The target is the Co2+/Mg2+ efflux protein ApaG from Flavobacteriaceae.

Target sequence: MTEATTQGIKISVNTVFCGVQERNQQKHYLYDYYISIENLSPYTVQLFSRHWEIYDSLNHTEIVEGEGVIGIQPILKSGEKHAYKSHCILLSNCGSMKGYYTMLNLDDKKTFRVAVPSFQLQTKSIMN

Starting antibody Fv, numbered sequentially along each chain: VH: QVQLQESGPGLVKPSETLSLTCTVSGFSVSRYSGHWVRQAPGKGLEWLGVILISGITFYNTPFTSRLTISVDTSKNQFSLKLSSVTAADTAVYYCARGGDTYFDHWGQGTLVTVSS VL: EIVLTQSPDFQSVTPKEKVTITCRASQSVSNSLHWYQQKPDQSPKLLIKHATILASGIPSRFSGSGSGTDFTLTINSLEAEDAATYYCQQLYLIPLTFGQGTKLEIK

This is the structural model for those sequences.
Amino acid sequence: MTEATTQGIKISVNTVFCGVQERNQQKHYLYDYYISIENLSPYTVQLFSRHWEIYDSLNHTEIVEGEGVIGIQPILKSGEKHAYKSHCILLSNCGSMKGYYTMLNLDDKKTFRVAVPSFQLQTKSIMN
Amino acid sequence: QVQLQESGPGLVKPSETLSLTCTVSGFSVSRYSGHWVRQAPGKGLEWLGVILISGITFYNTPFTSRLTISVDTSKNQFSLKLSSVTAADTAVYYCARGGDTYFDHWGQGTLVTVSS
Amino acid sequence: EIVLTQSPDFQSVTPKEKVTITCRASQSVSNSLHWYQQKPDQSPKLLIKHATILASGIPSRFSGSGSGTDFTLTINSLEAEDAATYYCQQLYLIPLTFGQGTKLEIK
């Protein structure tokens, strides 16, 4: 589990390797990642958008950016938590993700970024 | 292919309500924020407001008493109503899809003229 | 409200020259500053996001720089098709605001 806190917003990440699928003779490595977002600040915040950088040892780095998470923009009062699961498909057994959420402080109407700490997407294969 | 298309009457009488609809394709209105922006003839861009995925709306200060933005998920549309219009509301009206803090796609725009 | 002031309001330029357009914010917007191109009778098109990042499909002759209050859009070798009005936009603070626009004409 990887964690980070930015301006009172705590992000926790867990990953699970889900398996390999072969499509058109190309291996696809499936990973689930579980995100927990906890508002430890005194403010009400809303998750506005996400920004992901996906590193894959057998593919170019991919940027994924968009509003919300899983089709919603969670509102978190002080002390509230939101958790969700999503997935990532790599062409390799070794990669990582990092990024940030853009949050909206509903009390002062300012946006701010909350870092998602870099986390590994691996099948536990040994590589040196 | 992502597309946005504004529709509504091109002529509105003073004191009446301007009503426009943005019909979208290639994405669901339930998964993106919808913005309205206008441009008076020969003038710059003016943001009117937004409806967020959550349903929360924010309106630009001059319009808070006159503007309503809404969404109809079943028709894949979001809409604008601007009440009590005057000649100053004559403009090209654009709908736009939010990305992060920017607009990644715009409609083609529709001219609305306020005249007796 | 954050006021964005662009300079110049208008510029007539020769193809192949370097063009610089500035946008100054009345208070810091961090890097939540974006640039749009609007050609005559067309809707705006996103050019630069997050101050420095080219939007998809935008030619490499366009670049953006700056952070905080002072931002620059640069066109390194102007082409005739770049005749347009350019706007900066912020959403660091609601309400969302645009600069007043900079019109480029090509000689």
């Amino acid at each position: 589990m990887t964690e980070a806190t930015t301006q009172g917003i705590k992000i926790s990440v867990n990953t699970v390797f889900c398996g390999v699928q072969e499509r058109n003779q190309q291996k696809h490595y499936l990973y689930d990642y579980y995100i927990s977002i906890e508002n430890l600040s005194p403010y009400t915040v809303q998750l506005f958008s996400r920004h992901w950088e996906i590193y894959d040892s057998l593919n170019h780095t991919e940027i994924v950016e968009g509003e919300g998470v899983i089709g919603i923009q969670p509102i978190l009062k002080s002390g509230e938590k939101h958790a969700y699961k999503s997935h990532c498909i790599l062409l390799s057994n070794c990669g990582s993700m990092k990024g940030y959420y853009t949050m909206l402080n509903l009390d002062d109407k300012k946006t701010f970024r909350v870092a998602v700490p870099s986390f590994q997407l691996q099948t536990k294969s040994i590589m040196n | 292919q992502v597309q946005l298309q504004e529709s509504g009457p091109g002529l509105v009488k003073p004191s009446e309500t301007l009503s426009l609809t943005c019909t979208v394709s290639g994405f669901s209105v339930s998964r993106y924020s919808g913005h309205w922006v206008r441009q008076a003839p020969g003038k710059g861009l003016e943001w009117l407001g937004v409806i967020l995925i959550s349903g929360i709306t924010f309106y630009n200060t001059p319009f808070t008493s006159r503007l309503t933005i809404s969404v109809d998920t079943s028709k894949n549309q979001f809409s604008l109503k601007l009440s009590s219009v005057t000649a100053a509301d004559t403009a090209v009206y654009y709908c736009a899809r939010g990305g992060d803090t920017y607009f990644d796609h715009w409609g083609q725009g529709t001219l609305v003229t306020v005249s007796s | 409200e954050i006021v964005l002031t662009q300079s110049p309001d208008f510029q007539s330029v020769t193809p192949k020259e370097k063009v610089t357009i500035t946008c100054r914010a009345s208070q810091s917007v961090s890097n939540s500053l974006h640039w749009y191109q609007q050609k005559p009778d067309q809707s705006p098109k996103l050019l630069i996001k997050h101050a420095t990042i080219l939007a998809s499909g935008i030619p490499s002759r366009f670049s953006g720089s700056g952070s905080g209050t002072d931002f620059t859009l640069t066109i390194n070798s102007l082409e005739a098709e770049d005749a347009a009005t350019y706007y900066c936009q912020q959403l660091y603070l609601i309400p969302l605001t645009f600069g007043q626009g900079t019109k480029l004409e090509i000689k």

All structures and binding changes described here are computed predictions, not laboratory measurements.

## Candidate 1: heavy Ile53→Ser

With heavy Ile53→Ser, the modelled complex seems far more loosely bound than the starting design, which serves as the first reference. In CDR-H2, the isoleucine rests against target Gln73 and hydrogen bonds to it through the backbone. The serine variant cannot be placed reliably on the target, so its contacts are unknown. Serine keeps the backbone groups, which suggests that the missing side-chain bulk matters.

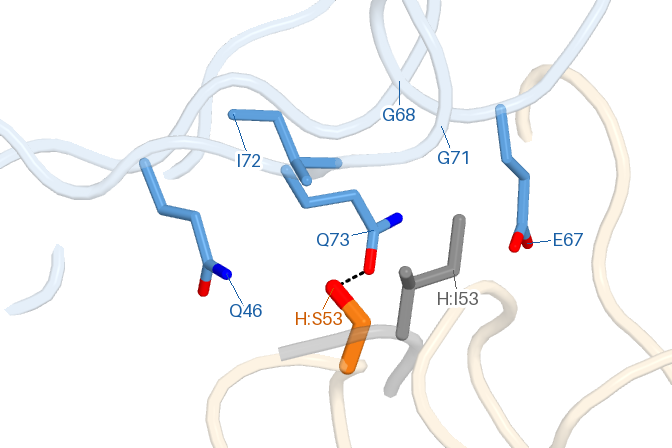
Heavy Ile53→Ser near target Glu67, Ile72 and Gln73, with the old side chain gray, the new one orange and target residues blue. The close-ups each come from a single predicted structure, whose polar contacts are dashed; the text goes by what most predictions agree on, which may be fewer bonds.

## Candidate 2: heavy Asp100→Asn

Put simply, heavy Asp100→Asn is predicted to make this binder stick to the target more tightly. The CDR-H3 aspartate hydrogen bonds to target Ser49 and Thr102, but holds its negative charge close to target Glu65. Asparagine is similar in size and neutral. It keeps the bond to Ser49, loses the one to Thr102 and settles against Glu65, while heavy Thr101 and light Leu91 gain contact with target Phe48. Relief of charge repulsion is the likely benefit. This candidate becomes the reference.

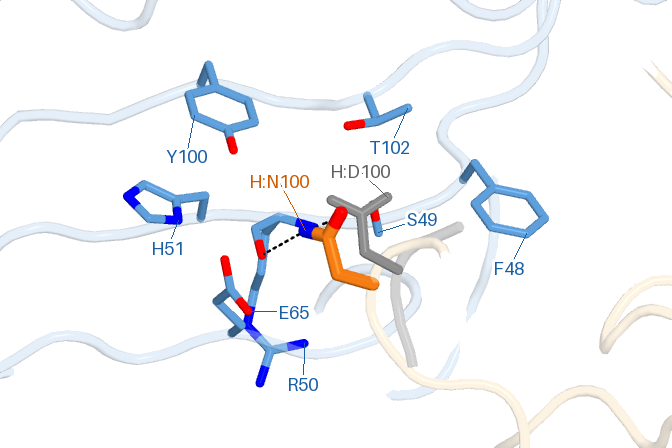
Heavy Asp100→Asn beside target Ser49, Glu65 and Thr102.

## Candidate 3: heavy Ile53→Val

Under heavy Ile53→Val, the interface is expected to become much weaker. In the reference, the isoleucine lies against target Glu67 and Gln73 and retains its backbone bond to Gln73. Valine is also branched and hydrophobic, yet gives no dependable model of the complex. Being one carbon shorter, it may simply lack the reach.

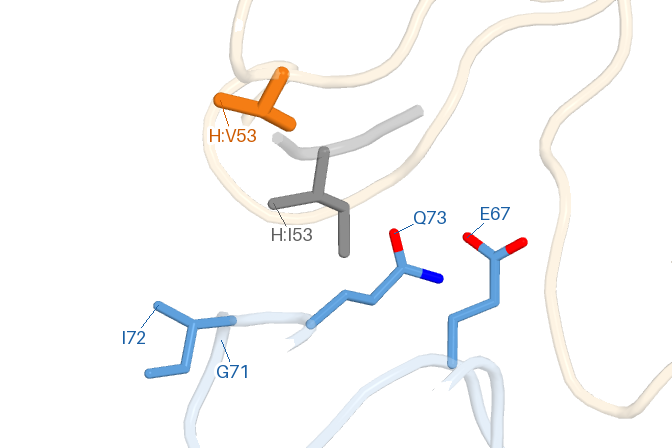
Heavy Ile53→Val laid onto the earlier design's pose, near target Glu67, Ile72 and Gln73.

## Candidate 4: heavy Gly99→Tyr

With heavy Gly99→Tyr, this binder is predicted to grip the target far worse. The CDR-H3 glycine only grazes target Phe48, Ser49 and Glu67, and the tyrosine variant's position on the target is uncertain. Sparse contact need not mean spare room: glycine may allow a close approach or a loop shape that an aromatic ring prevents.

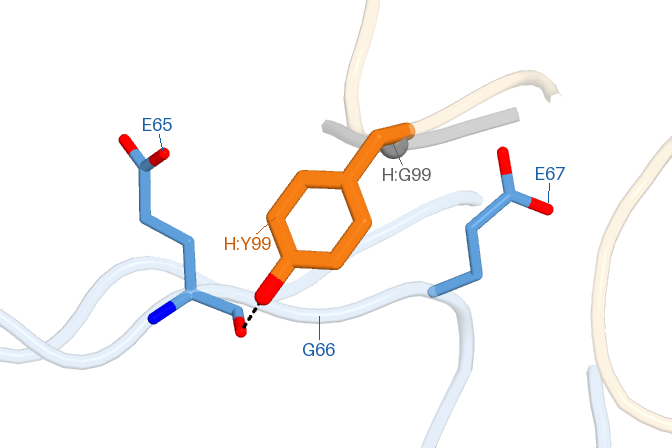
Heavy Gly99→Tyr with target Glu65, Gly66 and Glu67.

## Candidate 5: heavy Asn100→Tyr

When heavy Asn100→Tyr is introduced into the reference, predicted binding declines sharply. The asparagine fits against target Ser49 and Glu65 and hydrogen bonds to the serine. No trustworthy arrangement emerges for tyrosine. Its hydroxyl can also form hydrogen bonds, but sits at the far end of a rigid ring that is probably too large for this site.

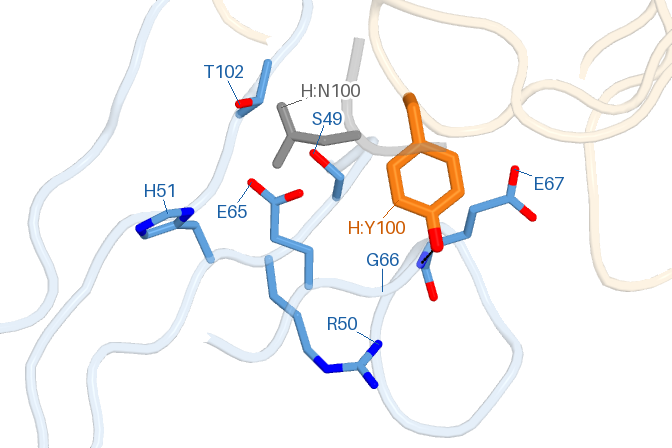
Heavy Asn100→Tyr among target Ser49, His51, Glu65 and Thr102.

## Candidate 6: heavy Gly99→Glu

All told, the heavy Gly99→Glu variant is computed to bind the target much more weakly. Its contacts cannot be assigned with confidence, but it adds an acid where glycine skims target Glu67, so repulsion is plausible. Since neutral tyrosine also fares badly here, the simpler inference is that this position needs the small size or flexibility of glycine.

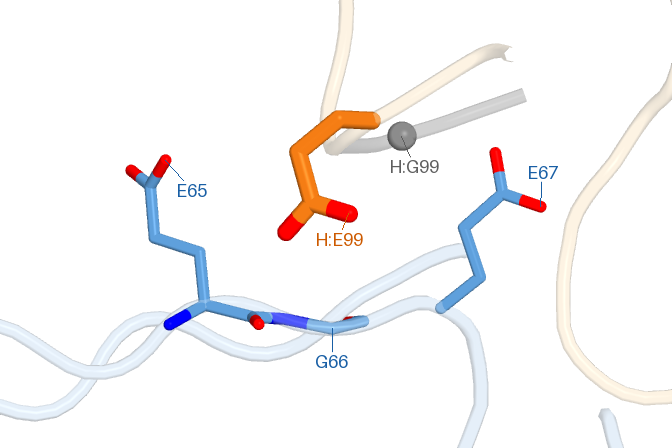
Heavy Gly99→Glu alongside target Glu65, Gly66 and Glu67.

## Candidate 7: heavy Gly98→Lys/light Lys49→Tyr

With heavy Gly98→Lys/light Lys49→Tyr, the predicted complex seems far more loosely bound. In the reference, heavy Gly98 of CDR-H3 brushes target Glu67, and light Lys49, a framework residue, forms a salt bridge with target Glu65. The variant has no well-defined placement. Tyrosine cannot supply that salt bridge, and the new lysine may crowd the loop, but their effects cannot be separated.

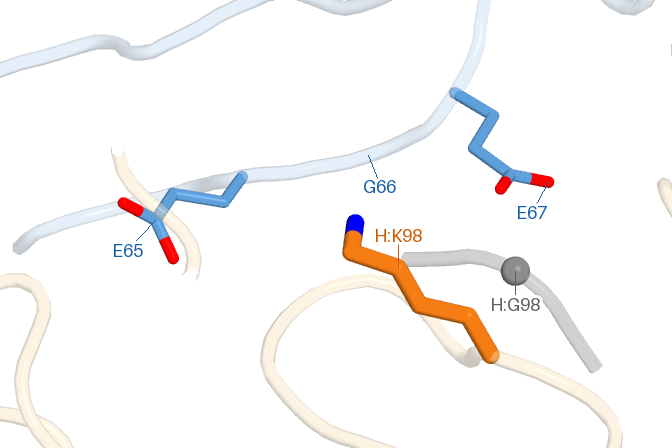
Heavy Gly98→Lys with target Glu65, Gly66 and Glu67.

## Candidate 8: heavy Ser33→Arg

Heavy Ser33→Arg is expected to make this binder stick much less tightly. The CDR-H1 serine hydrogen bonds to target Glu67 through both its backbone and its hydroxyl. Arginine could in principle pair with a glutamate, but the variant yields no reliable complex. Glu67 probably lies too near the loop to accommodate so long a side chain.

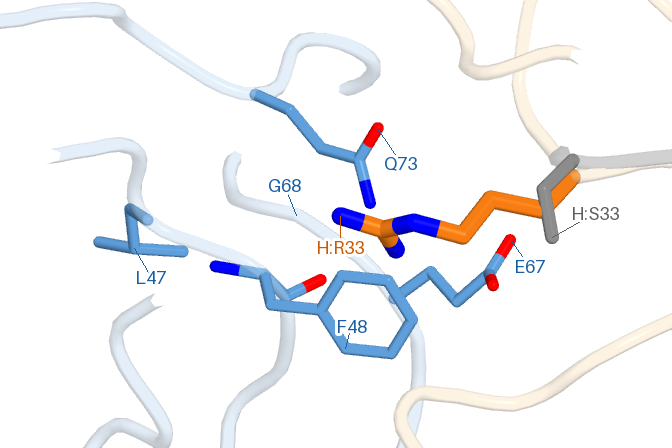
Heavy Ser33→Arg laid onto the earlier design's pose, near target Phe48, Glu67 and Gln73.

## Candidate 9: heavy Gly98→Ile/light Tyr92→Arg

Under heavy Gly98→Ile/light Tyr92→Arg, the modelled interface becomes far weaker. Where glycine scarcely meets target Glu67, isoleucine presses against it and target Phe48. In CDR-L3, arginine preserves the tyrosine's backbone bonds to target Thr111 and adds a side-chain bond to that residue's backbone.

Heavy Asn100 and Tyr102 also gain contacts, but heavy Thr101 loses target Phe48 and light Leu93 loses target Lys109. These changes do not readily explain so large a decline, and neither replacement can be blamed alone.

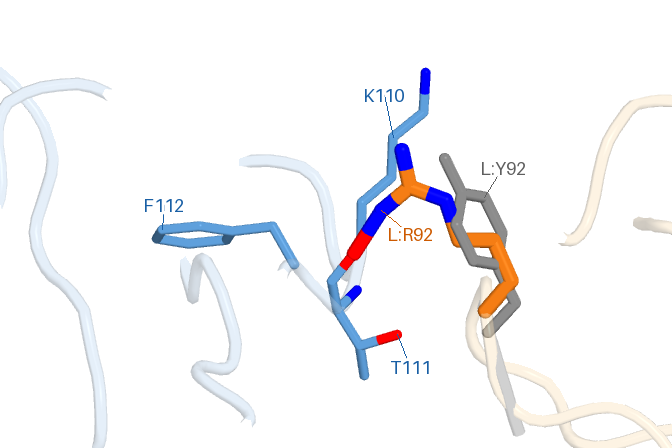
Light Tyr92→Arg beside target Lys110, Thr111 and Phe112.

## Candidate 10: heavy Ile53→Met/light Leu93→Lys

With heavy Ile53→Met/light Leu93→Lys, this binder is predicted to grip the target better. The longer, flexible methionine keeps contact with target Glu67 and Gln73 and reaches target Ile72, although the backbone bond to Gln73 disappears. In CDR-L3, leucine touches target Lys109 and Lys110, whereas lysine touches only Lys110.

Elsewhere, heavy Asn100 gains a hydrogen bond to target Tyr100, light Asn31 loses one to target Arg113, and heavy Thr101 and light Leu91 ease away from target Phe48. The reach of methionine may help, but neither replacement is tested alone. Both pass into the new reference.

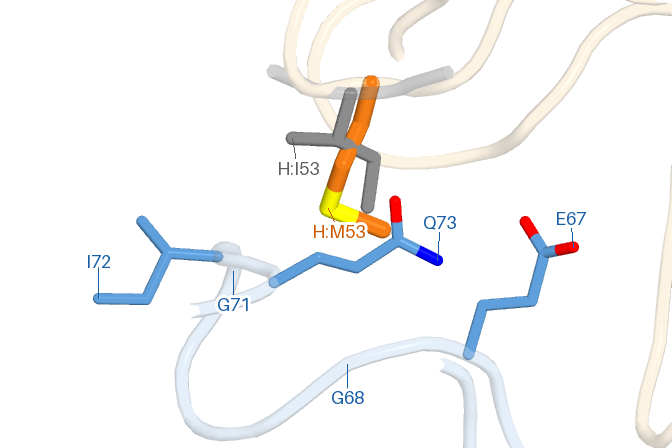
Heavy Ile53→Met with target Glu67, Ile72 and Gln73.

## Candidate 11: heavy Asn100→Lys

When heavy Asn100→Lys enters the reference, computed binding falls steeply. The asparagine now hydrogen bonds to target Ser49, Glu65, Tyr100 and Thr102, while the lysine variant cannot be positioned with any certainty. A positive charge might complement Glu65, but lysine is longer and only donates hydrogen bonds. It probably cannot stand in for a compact amide that both donates and accepts.

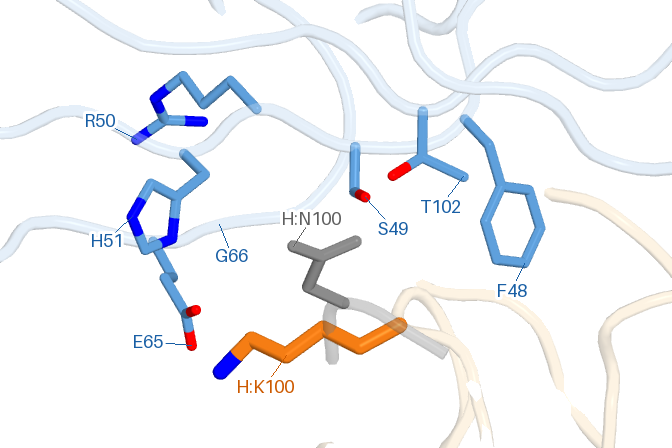
Heavy Asn100→Lys among target Ser49, Glu65 and Thr102.

## Candidate 12: light Ser32→Trp/His50→Tyr

Overall, the light Ser32→Trp/His50→Tyr variant is predicted to bind far more weakly. Light Ser32 in CDR-L1 has no persistent target contact, whereas light His50 in CDR-L2 hydrogen bonds to target Glu65 and Arg113. The new geometry is unresolved. Tryptophan may crowd the interface, tyrosine may disrupt the histidine's bonds, or both may contribute.

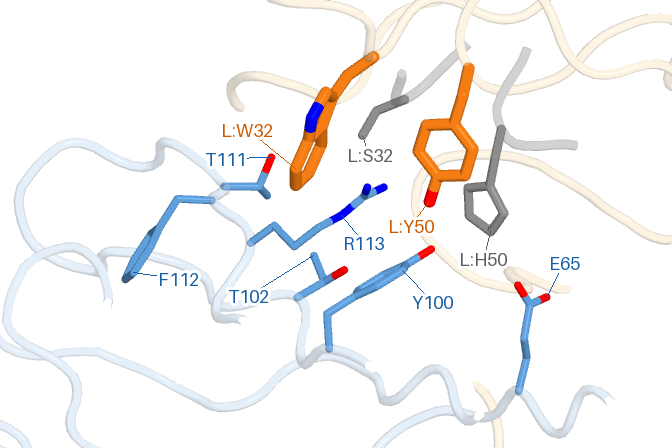
Light Ser32→Trp/His50→Tyr near target Glu65, Tyr100, Thr111 and Arg113.

## Candidate 13: heavy Thr101→Asp

With heavy Thr101→Asp, the computed complex seems much more loosely bound. The CDR-H3 threonine makes glancing contact with target Phe48 and Thr102, and aspartate with Phe48 alone. Light Asn31 and Leu91 regain their contacts, but heavy Asn100 loses its packing against target Glu65 and its bond to target Tyr100, and heavy Arg31 leaves target Gly71. A charge beside the hydrophobic Phe48 may be costly and may unsettle the neighboring asparagine.

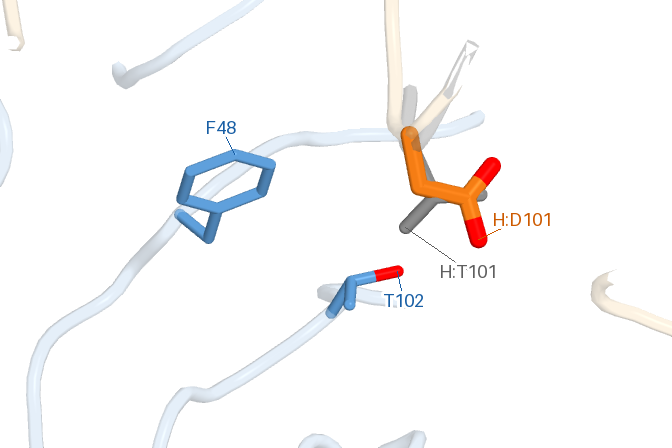
Heavy Thr101→Asp with target Phe48 and Thr102.

## Candidate 14: light His50→Gly

In short, light His50→Gly is predicted to make this binder stick far less tightly. The histidine's hydrogen bonds to target Glu65 and Arg113 vanish, and glycine makes no lasting contact in their place. The binder also shifts, and heavy Arg31, Phe58 and Asn100 lose their packing against target Gly71, Lys109 and Glu65, respectively. The histidine therefore appears to help orient the whole Fv.

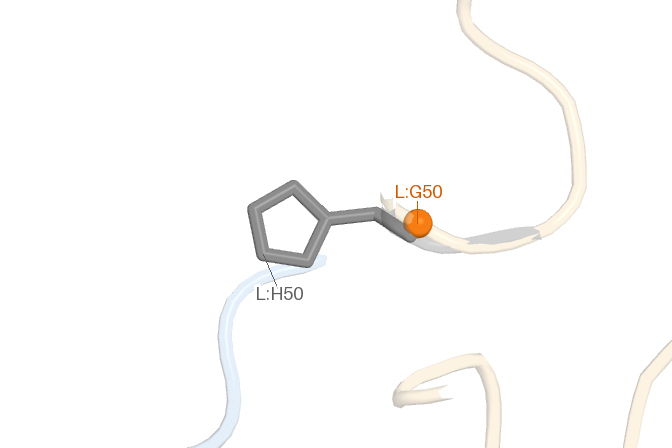
Light His50→Gly, with the old binder laid onto the new pose and no target residue near enough to draw.

## Candidate 15: heavy Met53→Thr

Under heavy Met53→Thr, the interface is expected to weaken greatly. Methionine spans target Glu67, Ile72 and Gln73. Threonine engages only Gln73, though it adds hydrogen bonds there, and light Asn31 regains its bond to target Arg113. Together with serine and valine, this suggests that the position needs a larger nonpolar side chain. Hydrogen bonds may compensate poorly because they replace bonds to water.

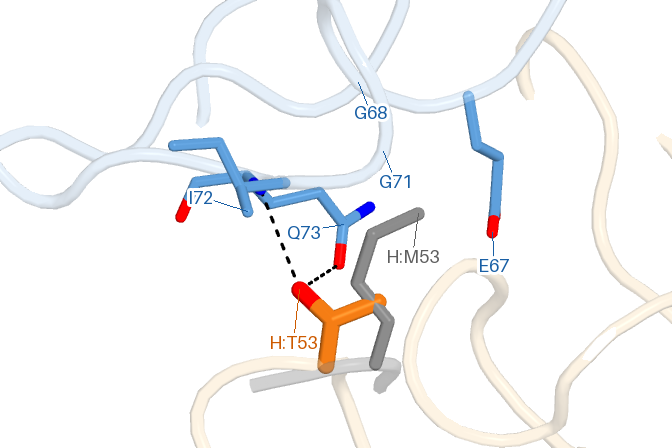
Heavy Met53→Thr near target Glu67, Ile72 and Gln73.

## Candidate 16: light Ile94→Phe

With light Ile94→Phe, the modelled binder grips the target better. Both residues, in CDR-L3, lie against target Leu104 and Lys109 and share a backbone-to-backbone hydrogen bond with Lys109. The new contacts appear elsewhere: heavy Ile56 meets target Leu106, and light Leu91 returns to target Phe48. The broader ring may fill this hydrophobic patch more fully and help seat both chains. This candidate becomes the reference.

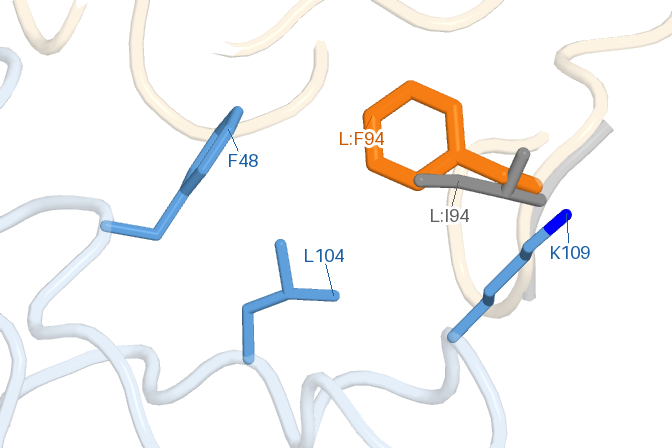
Light Ile94→Phe with target Phe48, Leu104 and Lys109.

## Candidate 17: heavy Asn100→Leu

When heavy Asn100→Leu is introduced, predicted binding declines markedly. Leucine roughly matches asparagine in shape and sits against target Ser49, Glu65 and Gly66, but makes none of its hydrogen bonds. Heavy Ser54 gains a backbone bond to target Gln73, while light His50 loses its bond to Glu65 and light Leu91 parts from target Phe48. Filling this polar site is apparently not enough, and the reference keeps asparagine.

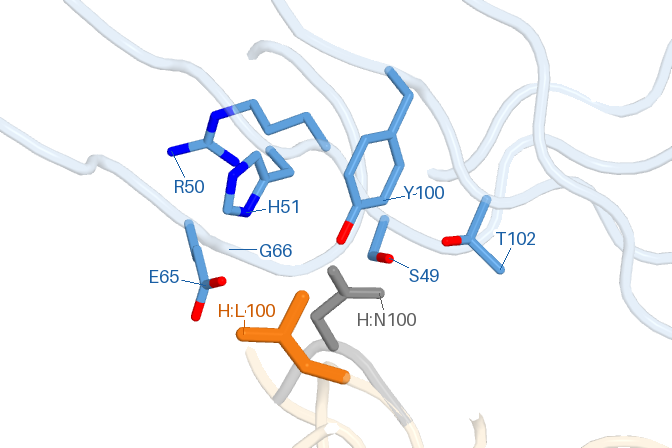
Heavy Asn100→Leu among target Ser49, Glu65, Tyr100 and Thr102.

## The final design and what the target favors

Candidate 16 is the best overall and is predicted to bind far better than the starting design. It carries heavy Ile53→Met/Asp100→Asn and light Leu93→Lys/Ile94→Phe.

Final sequence: VH: QVQLQESGPGLVKPSETLSLTCTVSGFSVSRYSGHWVRQAPGKGLEWLGVILMSGITFYNTPFTSRLTISVDTSKNQFSLKLSSVTAADTAVYYCARGGNTYFDHWGQGTLVTVSS VL: EIVLTQSPDFQSVTPKEKVTITCRASQSVSNSLHWYQQKPDQSPKLLIKHATILASGIPSRFSGSGSGTDFTLTINSLEAEDAATYYCQQLYKFPLTFGQGTKLEIK

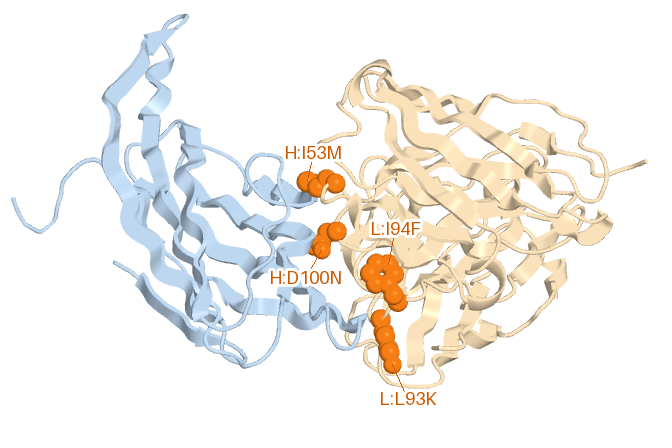
The final complex, with the target pale blue, the binder pale orange and side chains that differ from the start as orange spheres.

The predictions favor a closely fitted polar network around target Glu65. Heavy position 100 does best with the compact, neutral amide of asparagine, ahead of acidic, basic, aromatic and aliphatic alternatives. Light His50 links Glu65 to target Arg113, while light Lys49 supplies a salt bridge and heavy Tyr102 a hydrogen bond. Nearby, target Glu67 is well served by the small heavy Ser33.

Around this center, the predictions favor substantial nonpolar side chains. Heavy position 53 suits methionine or isoleucine against target Glu67 and Gln73, although the gain with methionine is seen only alongside light Lys93. Light position 94 prefers phenylalanine to isoleucine, joining heavy Phe58 at target Leu104 and Lys109. Heavy Leu52, heavy Thr101 and light Leu91 cover target Phe48, and the CDR-L3 backbone bonds to the target strand at Lys109 and Thr111.

The predictions disfavor shortening heavy residue 53, putting arginine at heavy 33 or an acid at heavy 101, and removing the side chain of light His50. They also argue against bulk at heavy Gly99, and possibly at heavy Gly98, which is varied only in combination with other replacements.